A leucine that shares one face of a helix with two arginines marks the binding site on the target, an ECF subfamily RNA polymerase sigma factor from Streptomyces. The binder is a helical minibinder of 85 residues. All structures and effects described here are computed predictions, not measurements.

Target sequence: MRRRLERGEAAALAELYDRFASLAYGIAQRVLSDEDATARVTREVFGRIWATPDSFDPEQGPMRSWIADEAHRLAVARLRRREGTGAGSAERIRTASTLARADYIVTAMPAPLREALELARGGRTDYREVARELGISDAEARRRLRLGLQLLSSAATYPDGGADDVRREHRG

Starting binder sequence: SEPLDFLSILKNPTALVVFLRAMQRLLDYVRAAEAKGLSPEADKELRRNAEELTKELEKEAEAKVPPERARQMVSILRQAVEVLV

Predicted starting complex, target first:
Amino acid sequence: MRRRLERGEAAALAELYDRFASLAYGIAQRVLSDEDATARVTREVFGRIWATPDSFDPEQGPMRSWIADEAHRLAVARLRRREGTGAGSAERIRTASTLARADYIVTAMPAPLREALELARGGRTDYREVARELGISDAEARRRLRLGLQLLSSAATYPDGGADDVRREHRG
Amino acid sequence: SEPLDFLSILKNPTALVVFLRAMQRLLDYVRAAEAKGLSPEADKELRRNAEELTKELEKEAEAKVPPERARQMVSILRQAVEVLV
């Protein structure tokens, strides 16, 4: 993919756009809510891929993760400019960033982990009940719940998120 | 009262931020105990710190969300402690 972009193949960018534009849009929308700003971030992600294809590094993870991180980073940067430096702006920015990252982590999480977390409810959240519902061992249910919680906790890590690869946190 | 699940918290922005901050602290305590080789002393300290964190979560949640939601968050954190500790 990167070599095709470096050669200026417009079809390569179109393929990436067709596959990943909705992902970038969804992440930006969670941070910004404003449709105009969301659309601008979406276009900017693919504009950066087109202008500097070597900024993408397939050795750091799949293209999906890079696009998600870039959309998140650009959206947070726009939110920061919109919020300014007034009282409480840093907390609102951190809250919006954390929510968008947590949503992406749930969406990208391996289905077995997400299913285990969905079954874990108060009063009936015994991992043995989850195990029976899923038809797996008690040990496996506990392992899935632990891994799911570890992934979700990574959303509270407060670098901007643009440089971090969420896939690196999944171990899956 | 509403059944608790880990993902229902993700729908409330305030609850999510409060809970994930508590989870990050819990994982820091786990990592600190692992760095000490999970000795009996490190395990006791980890369990004490996790209990204190749960009480702190309860206070913060009660200040920021309805009481039913605060109880849900505390219950979920206690379950996470059972799994991680």

The target's leucine is L149, and its arginines are R142 and R146. Every target residue discussed is numbered 94 or above, so lower numbers belong to the binder. The starting design, which the prediction cannot place reliably on the target, is the initial running best.

## Trial 1: L27K

Lysine replaces the binder's L27, in helix 2, which has no assignable contacts while the pose is uncertain. The ranking is about the same, and the start remains the running best. The variant has no reliable placement either, so there are no contacts to interpret.

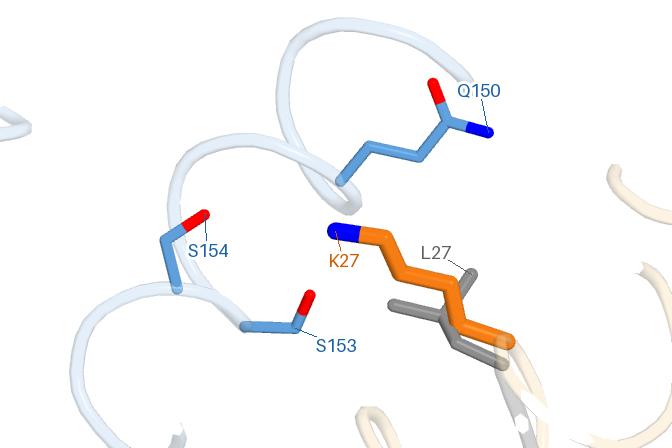
L27K is shown with the old side chain in gray, the new one in orange, and target residues Q150, S153 and S154 in blue. Only one of the repeated predictions is pictured each time, with dashes for its possible hydrogen bonds; the description keeps to bonds found in a majority of the models.

## Trial 2: M23Q

M23, one turn earlier in helix 2 and also without known partners, becomes glutamine. Predicted binding hardly changes. A polar side chain of similar length leaves the binder's position unresolved, and the replacement is dropped.

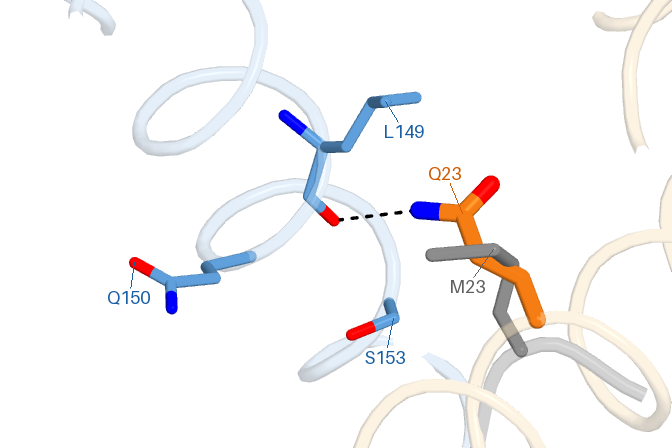
M23Q is shown with target residues L149, Q150 and S153.

## Trial 3: A80L

In helix 4, leucine replaces A80, whose contacts are likewise undefined. The variant comes out level with the start and is not kept. The added hydrophobic bulk does not settle the binder on the target, so the trial says little about this position's preferences.

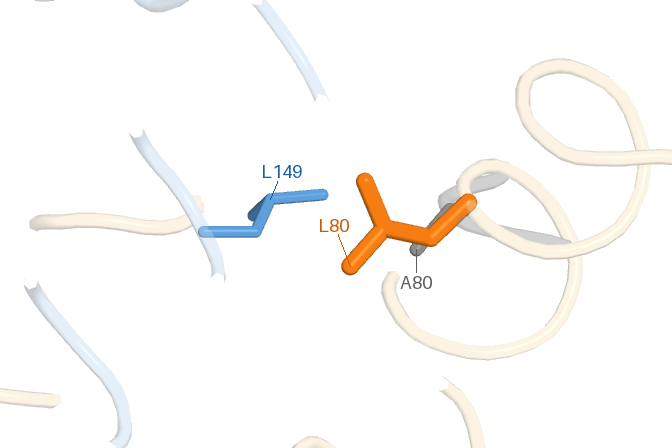
A80L appears beside target L149, with the old binder laid onto the new pose.

## Trial 4: L27V

L27, with no established contacts in the start, is shortened to valine. The result is a large predicted gain, and L27V becomes the running best. The binder now takes a defined pose in which V27 just grazes the target's S153. So slight a contact does not explain the gain. Possibly a short side chain lets helix 2 approach the target where the longer leucine and lysine do not.

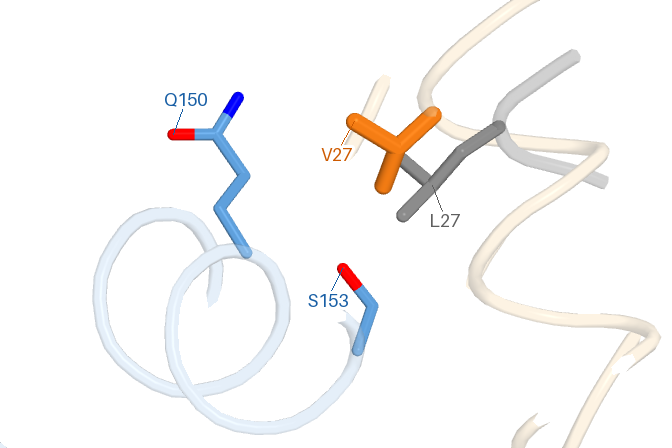
L27V is shown with target residues Q150 and S153.

## Trial 5: V85Y

The binder's terminal residue, V85, makes only glancing contact with the target's R142 and is replaced by tyrosine. The design ranks about as before, so valine stays. Y85 engages R142 just as lightly, while binder L7 loses contact with target L117. At the end of the chain, the ring probably finds little extra surface to cover.

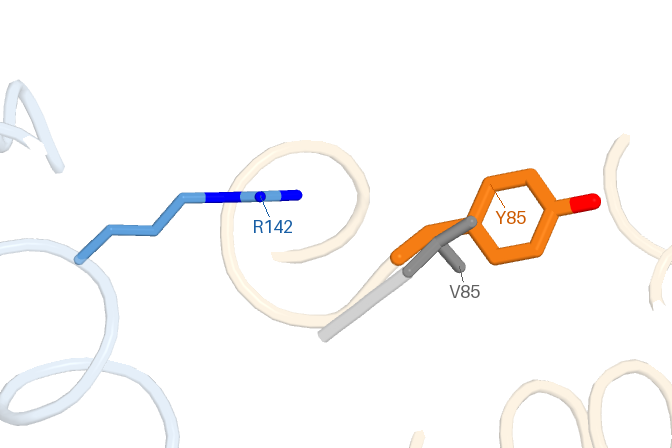
V85Y is shown beside target R142.

## Trial 6: P13L

P13, early in helix 2, rests against the target's L99. Replacing it with leucine is expected to hurt, and proline is retained. L13 finds no consistent partner on the target, and binder L20 separates from target L152. Proline's rigid ring may shape the start of the helix in a way that positions the residues farther along.

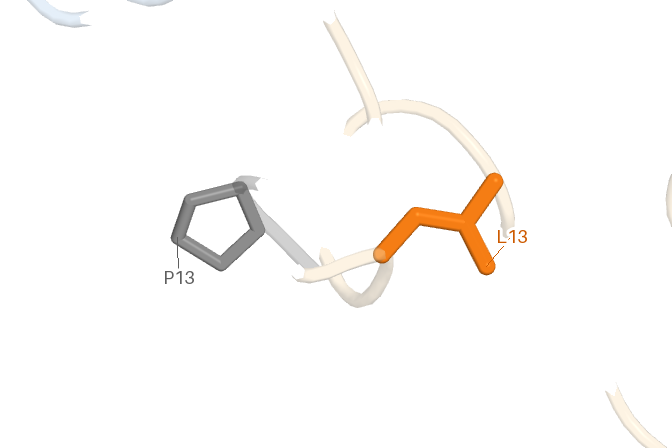
P13L is shown with the old binder laid onto the new pose and no target residue near enough to draw.

## Trial 7: L84W

Tryptophan replaces L84, which lies in helix 4 against the target's R146 and Q150. This variant comes out behind in the prediction and is set aside. W84 keeps both partners and adds L149, but binder V83 loses L149 and binder L7 loses target L117. The large ring seems to gain its contact at the expense of packing elsewhere.

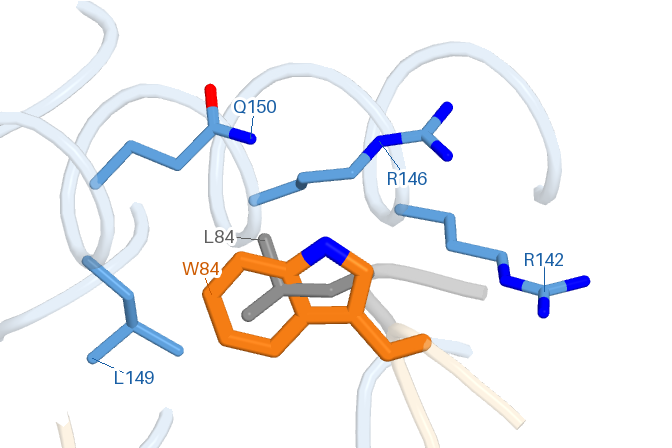
L84W is shown among target residues R142, R146, L149 and Q150.

## Trial 8: L7Y

L7 in helix 1, which contacts the target's V106, L117 and E118, becomes tyrosine. There is no clear predicted gain or loss, and the running best stands. Y7 retains only V106, and binder V83 comes away from target L149. The thinner contacts do not account for the unchanged ranking.

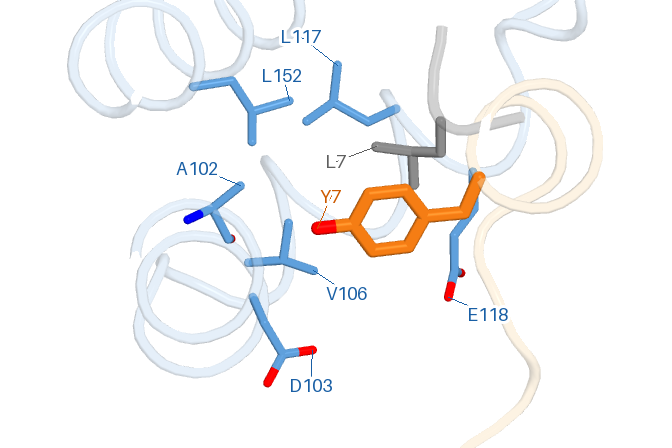
L7Y is shown with nearby target residues, including V106, L117 and E118.

## Trial 9: A80R

In the running best, A80 lightly brushes the target's L149. With arginine in its place, predicted binding is far weaker, and the replacement is rejected. The binder no longer has a dependable pose. A long, charged side chain is probably hard to fit beside the hydrophobic L149, and the target's nearby R121 may repel it. The neutral result for A80L does not show that bulk is tolerated, because that trial had no defined pose to lose.

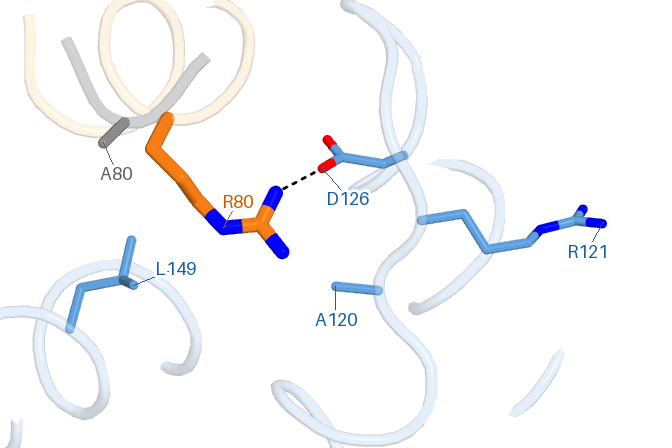
A80R is shown with target residues A120, R121, D126 and L149.

## Trial 10: L84Y

Tyrosine takes the place of L84 against the target's R146 and Q150. The design ranks lower, so leucine stays. Y84 leans on R146 and hydrogen bonds to the backbone of R146 and Q150, and binder Q24 gains a hydrogen bond to target S153. However, binder L7 loses L117 and E118, and binder V83 loses L149. Both aromatic replacements at 84 disturb the same binder residues, suggesting that a ring here costs more in packing than its new contacts return.

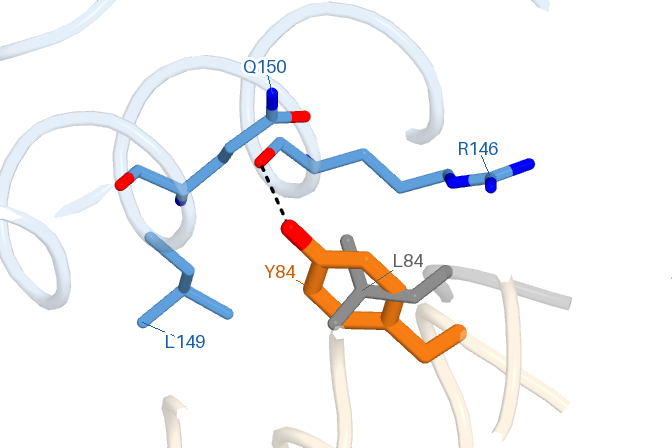
L84Y is shown with target residues R146, L149 and Q150.

## Trial 11: M23Y

M23, which sits against the target's L149 in the running best, becomes tyrosine. The predicted loss is large, and the variant is discarded. Y23 reaches both L149 and S153, but the binder moves on the target: its L7 leaves L117 and E118, and its Q24 leaves T157. The rigid ring is likely too large to fit without displacing the binder.

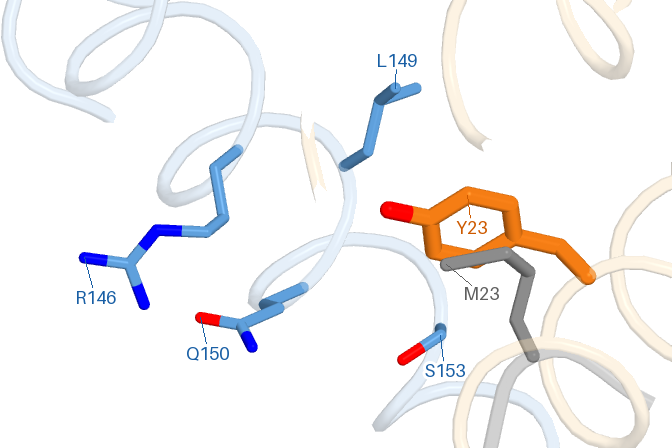
M23Y is shown among target residues R146, L149, Q150 and S153.

## Trial 12: M23L

The same methionine, next to target L149, is replaced by leucine. This design comes out ahead in the prediction, making M23L+L27V the running best. L23 contacts the target's L149, L152 and S153. Binder L20 now meets target T98 and binder V27 settles against S153, although the L7 contact with L117 and the Q24 contact with T157 are lost. Leucine's compact, branched shape appears to suit this target helix better than flexible methionine or bulky tyrosine.

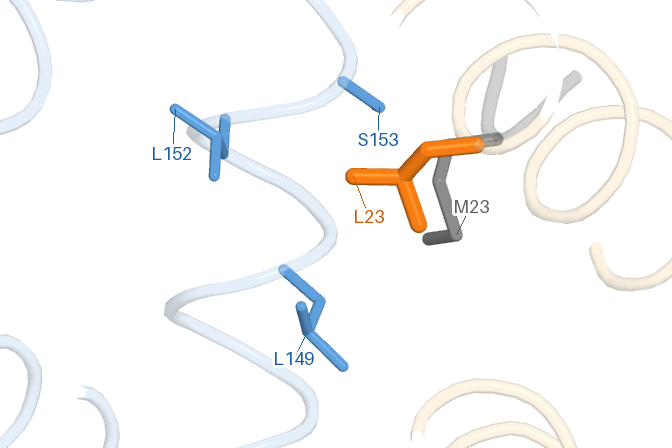
M23L is shown with target residues L149, L152 and S153.

## Trial 13: F6M

Methionine replaces F6, a loop residue just before helix 1 that touches the target's L117, A120 and L149. Predicted binding is essentially unchanged, and phenylalanine is retained. M6 keeps only the L149 side-chain contact, but its backbone hydrogen bonds to the backbone of A120. That bond may offset the lost packing.

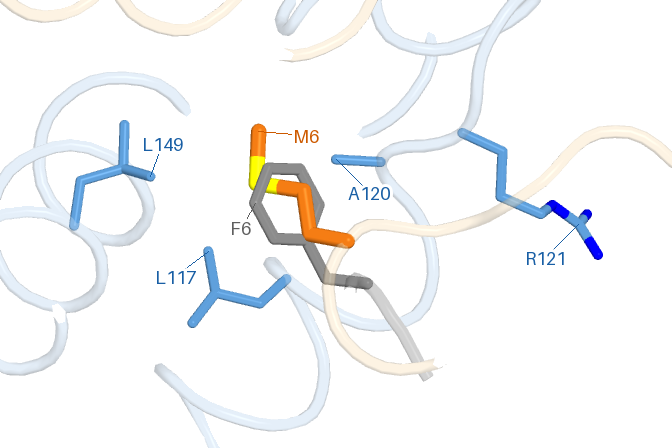
F6M is shown with target residues L117, A120, R121 and L149.

## Trial 14: L16A

L16 in helix 2, which lies against the target's L99, is trimmed to alanine. The replacement is expected to help, and the running best becomes L16A+M23L+L27V. A16 only skims L99, and binder P13 loses its contact there too. The gains are elsewhere: binder F6 forms a backbone-to-backbone hydrogen bond with target L117 and reaches L145, while binder L7 regains L117. Less bulk at 16 may let the binder's N-terminal segment sit more closely.

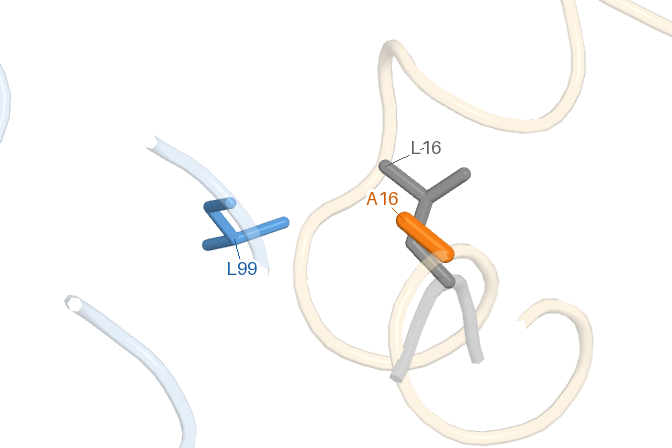
L16A is shown beside target L99.

## Trial 15: D5T

D5, in the binder's N-terminal loop, contacts the target's E118 and R121 and is changed to threonine. The ranking holds steady, so the replacement is not carried forward. T5 keeps both partners and adds A120, and binder Q79 meets target D126. The negative charge at 5 seems dispensable, perhaps because it faces both an acidic and a basic residue.

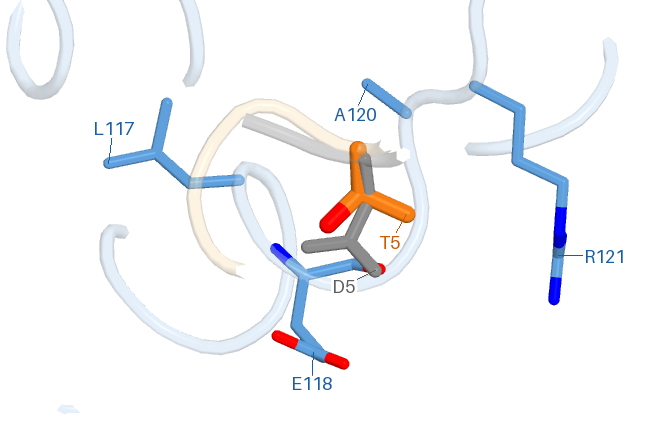
D5T is shown with target residues L117, E118, A120 and R121.

## Trial 16: R21E

R21 in helix 2 holds its positive charge near the target's R94, and glutamate reverses that charge. The two designs are roughly tied in the prediction, and arginine stays. E21 forms a salt bridge with R94. At the binder's C-terminus, the V85 backbone gains a hydrogen bond to target R142 while the V83 backbone loses one to R146. The new charge pair may be worth little because water screens it.

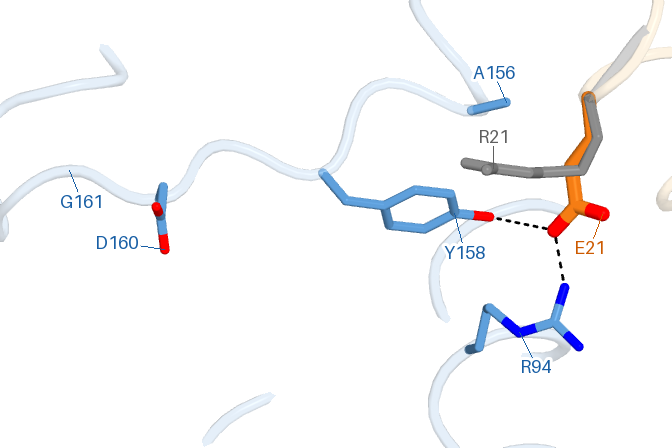
R21E is shown with nearby target residues, including R94, A156 and Y158.

## Trial 17: I76L

I76 in helix 4 rests on the target's R121 and is replaced by its isomer, leucine. No appreciable change in predicted binding follows, and the running best is kept. L76 makes only faint contact with A120, R121 and G122, and binder F6 loses target L145. The position appears to tolerate either branching pattern despite the looser fit.

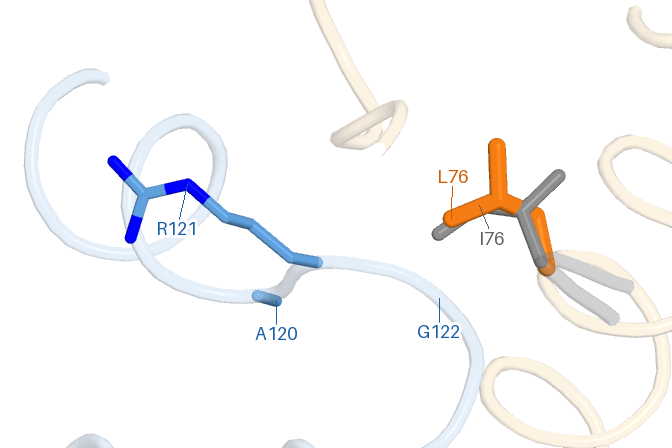
I76L is shown with target residues A120, R121 and G122.

## Trial 18: D5N

Asparagine, a neutral residue of nearly the same shape, replaces D5 beside the target's E118 and R121. The variant ranks alongside the running best and is not adopted. N5 keeps both contacts and adds a hydrogen bond to the E118 backbone. Together with D5T, this suggests that several small polar side chains serve about equally here.

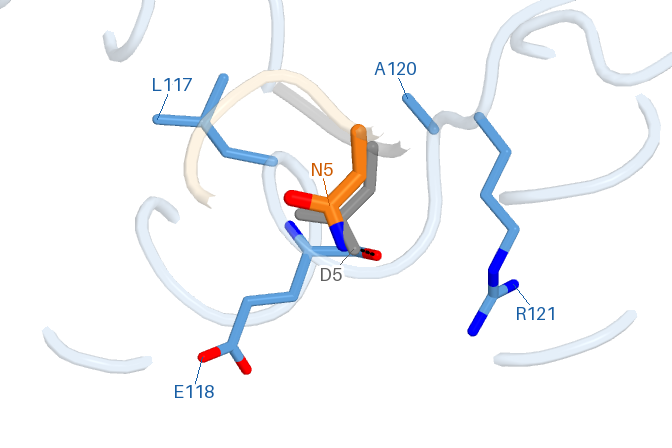
D5N is shown with target residues L117, E118, A120 and R121.

## The best design and what the target wants

The overall best design is L16A+M23L+L27V, which ranks far higher than the start and has a confidently predicted interface.

Final binder sequence: SEPLDFLSILKNPTAAVVFLRALQRLVDYVRAAEAKGLSPEADKELRRNAEELTKELEKEAEAKVPPERARQMVSILRQAVEVLV

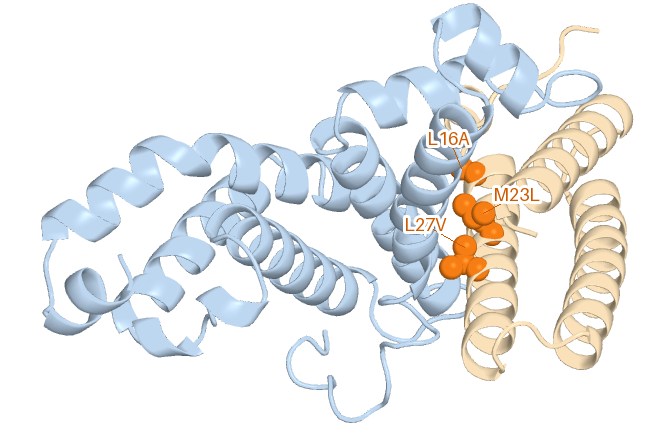
The final complex is shown with the target in pale blue, the binder in pale orange, and the side chains of L16A+M23L+L27V as orange spheres.

The predictions favor close hydrophobic packing around the target's L149, supplied by binder F6, L23, V83 and L84. Binder L7 extends this surface to the target's V106 and L117, while V17 and L20 cover the region around T98. Polar contacts add to it in the model: the binder's L4 and F6 backbones pair with those of G122 and L117, and the target's R146 forms a salt bridge with binder E34 and hydrogen bonds with the backbone of binder V83 and L84. Of these binder residues, L4, V17, L20, E34 and V83 are not varied, so their importance is inferred from the structure alone.

Along helix 2, the favored side chains are compact and nonpolar: alanine at 16, leucine at 23 and valine at 27, with proline kept at 13. Position 80 is best left as alanine and 84 as leucine. Positions 5, 6, 7, 21, 76 and 85 accept the alternatives tried without a clear predicted benefit. The predictions disfavor aromatic rings at 23 and 84 and arginine at 80, and they do not reliably reward an added hydrogen bond or salt bridge. They favor side chains that leave room for the whole binder to seat against the target.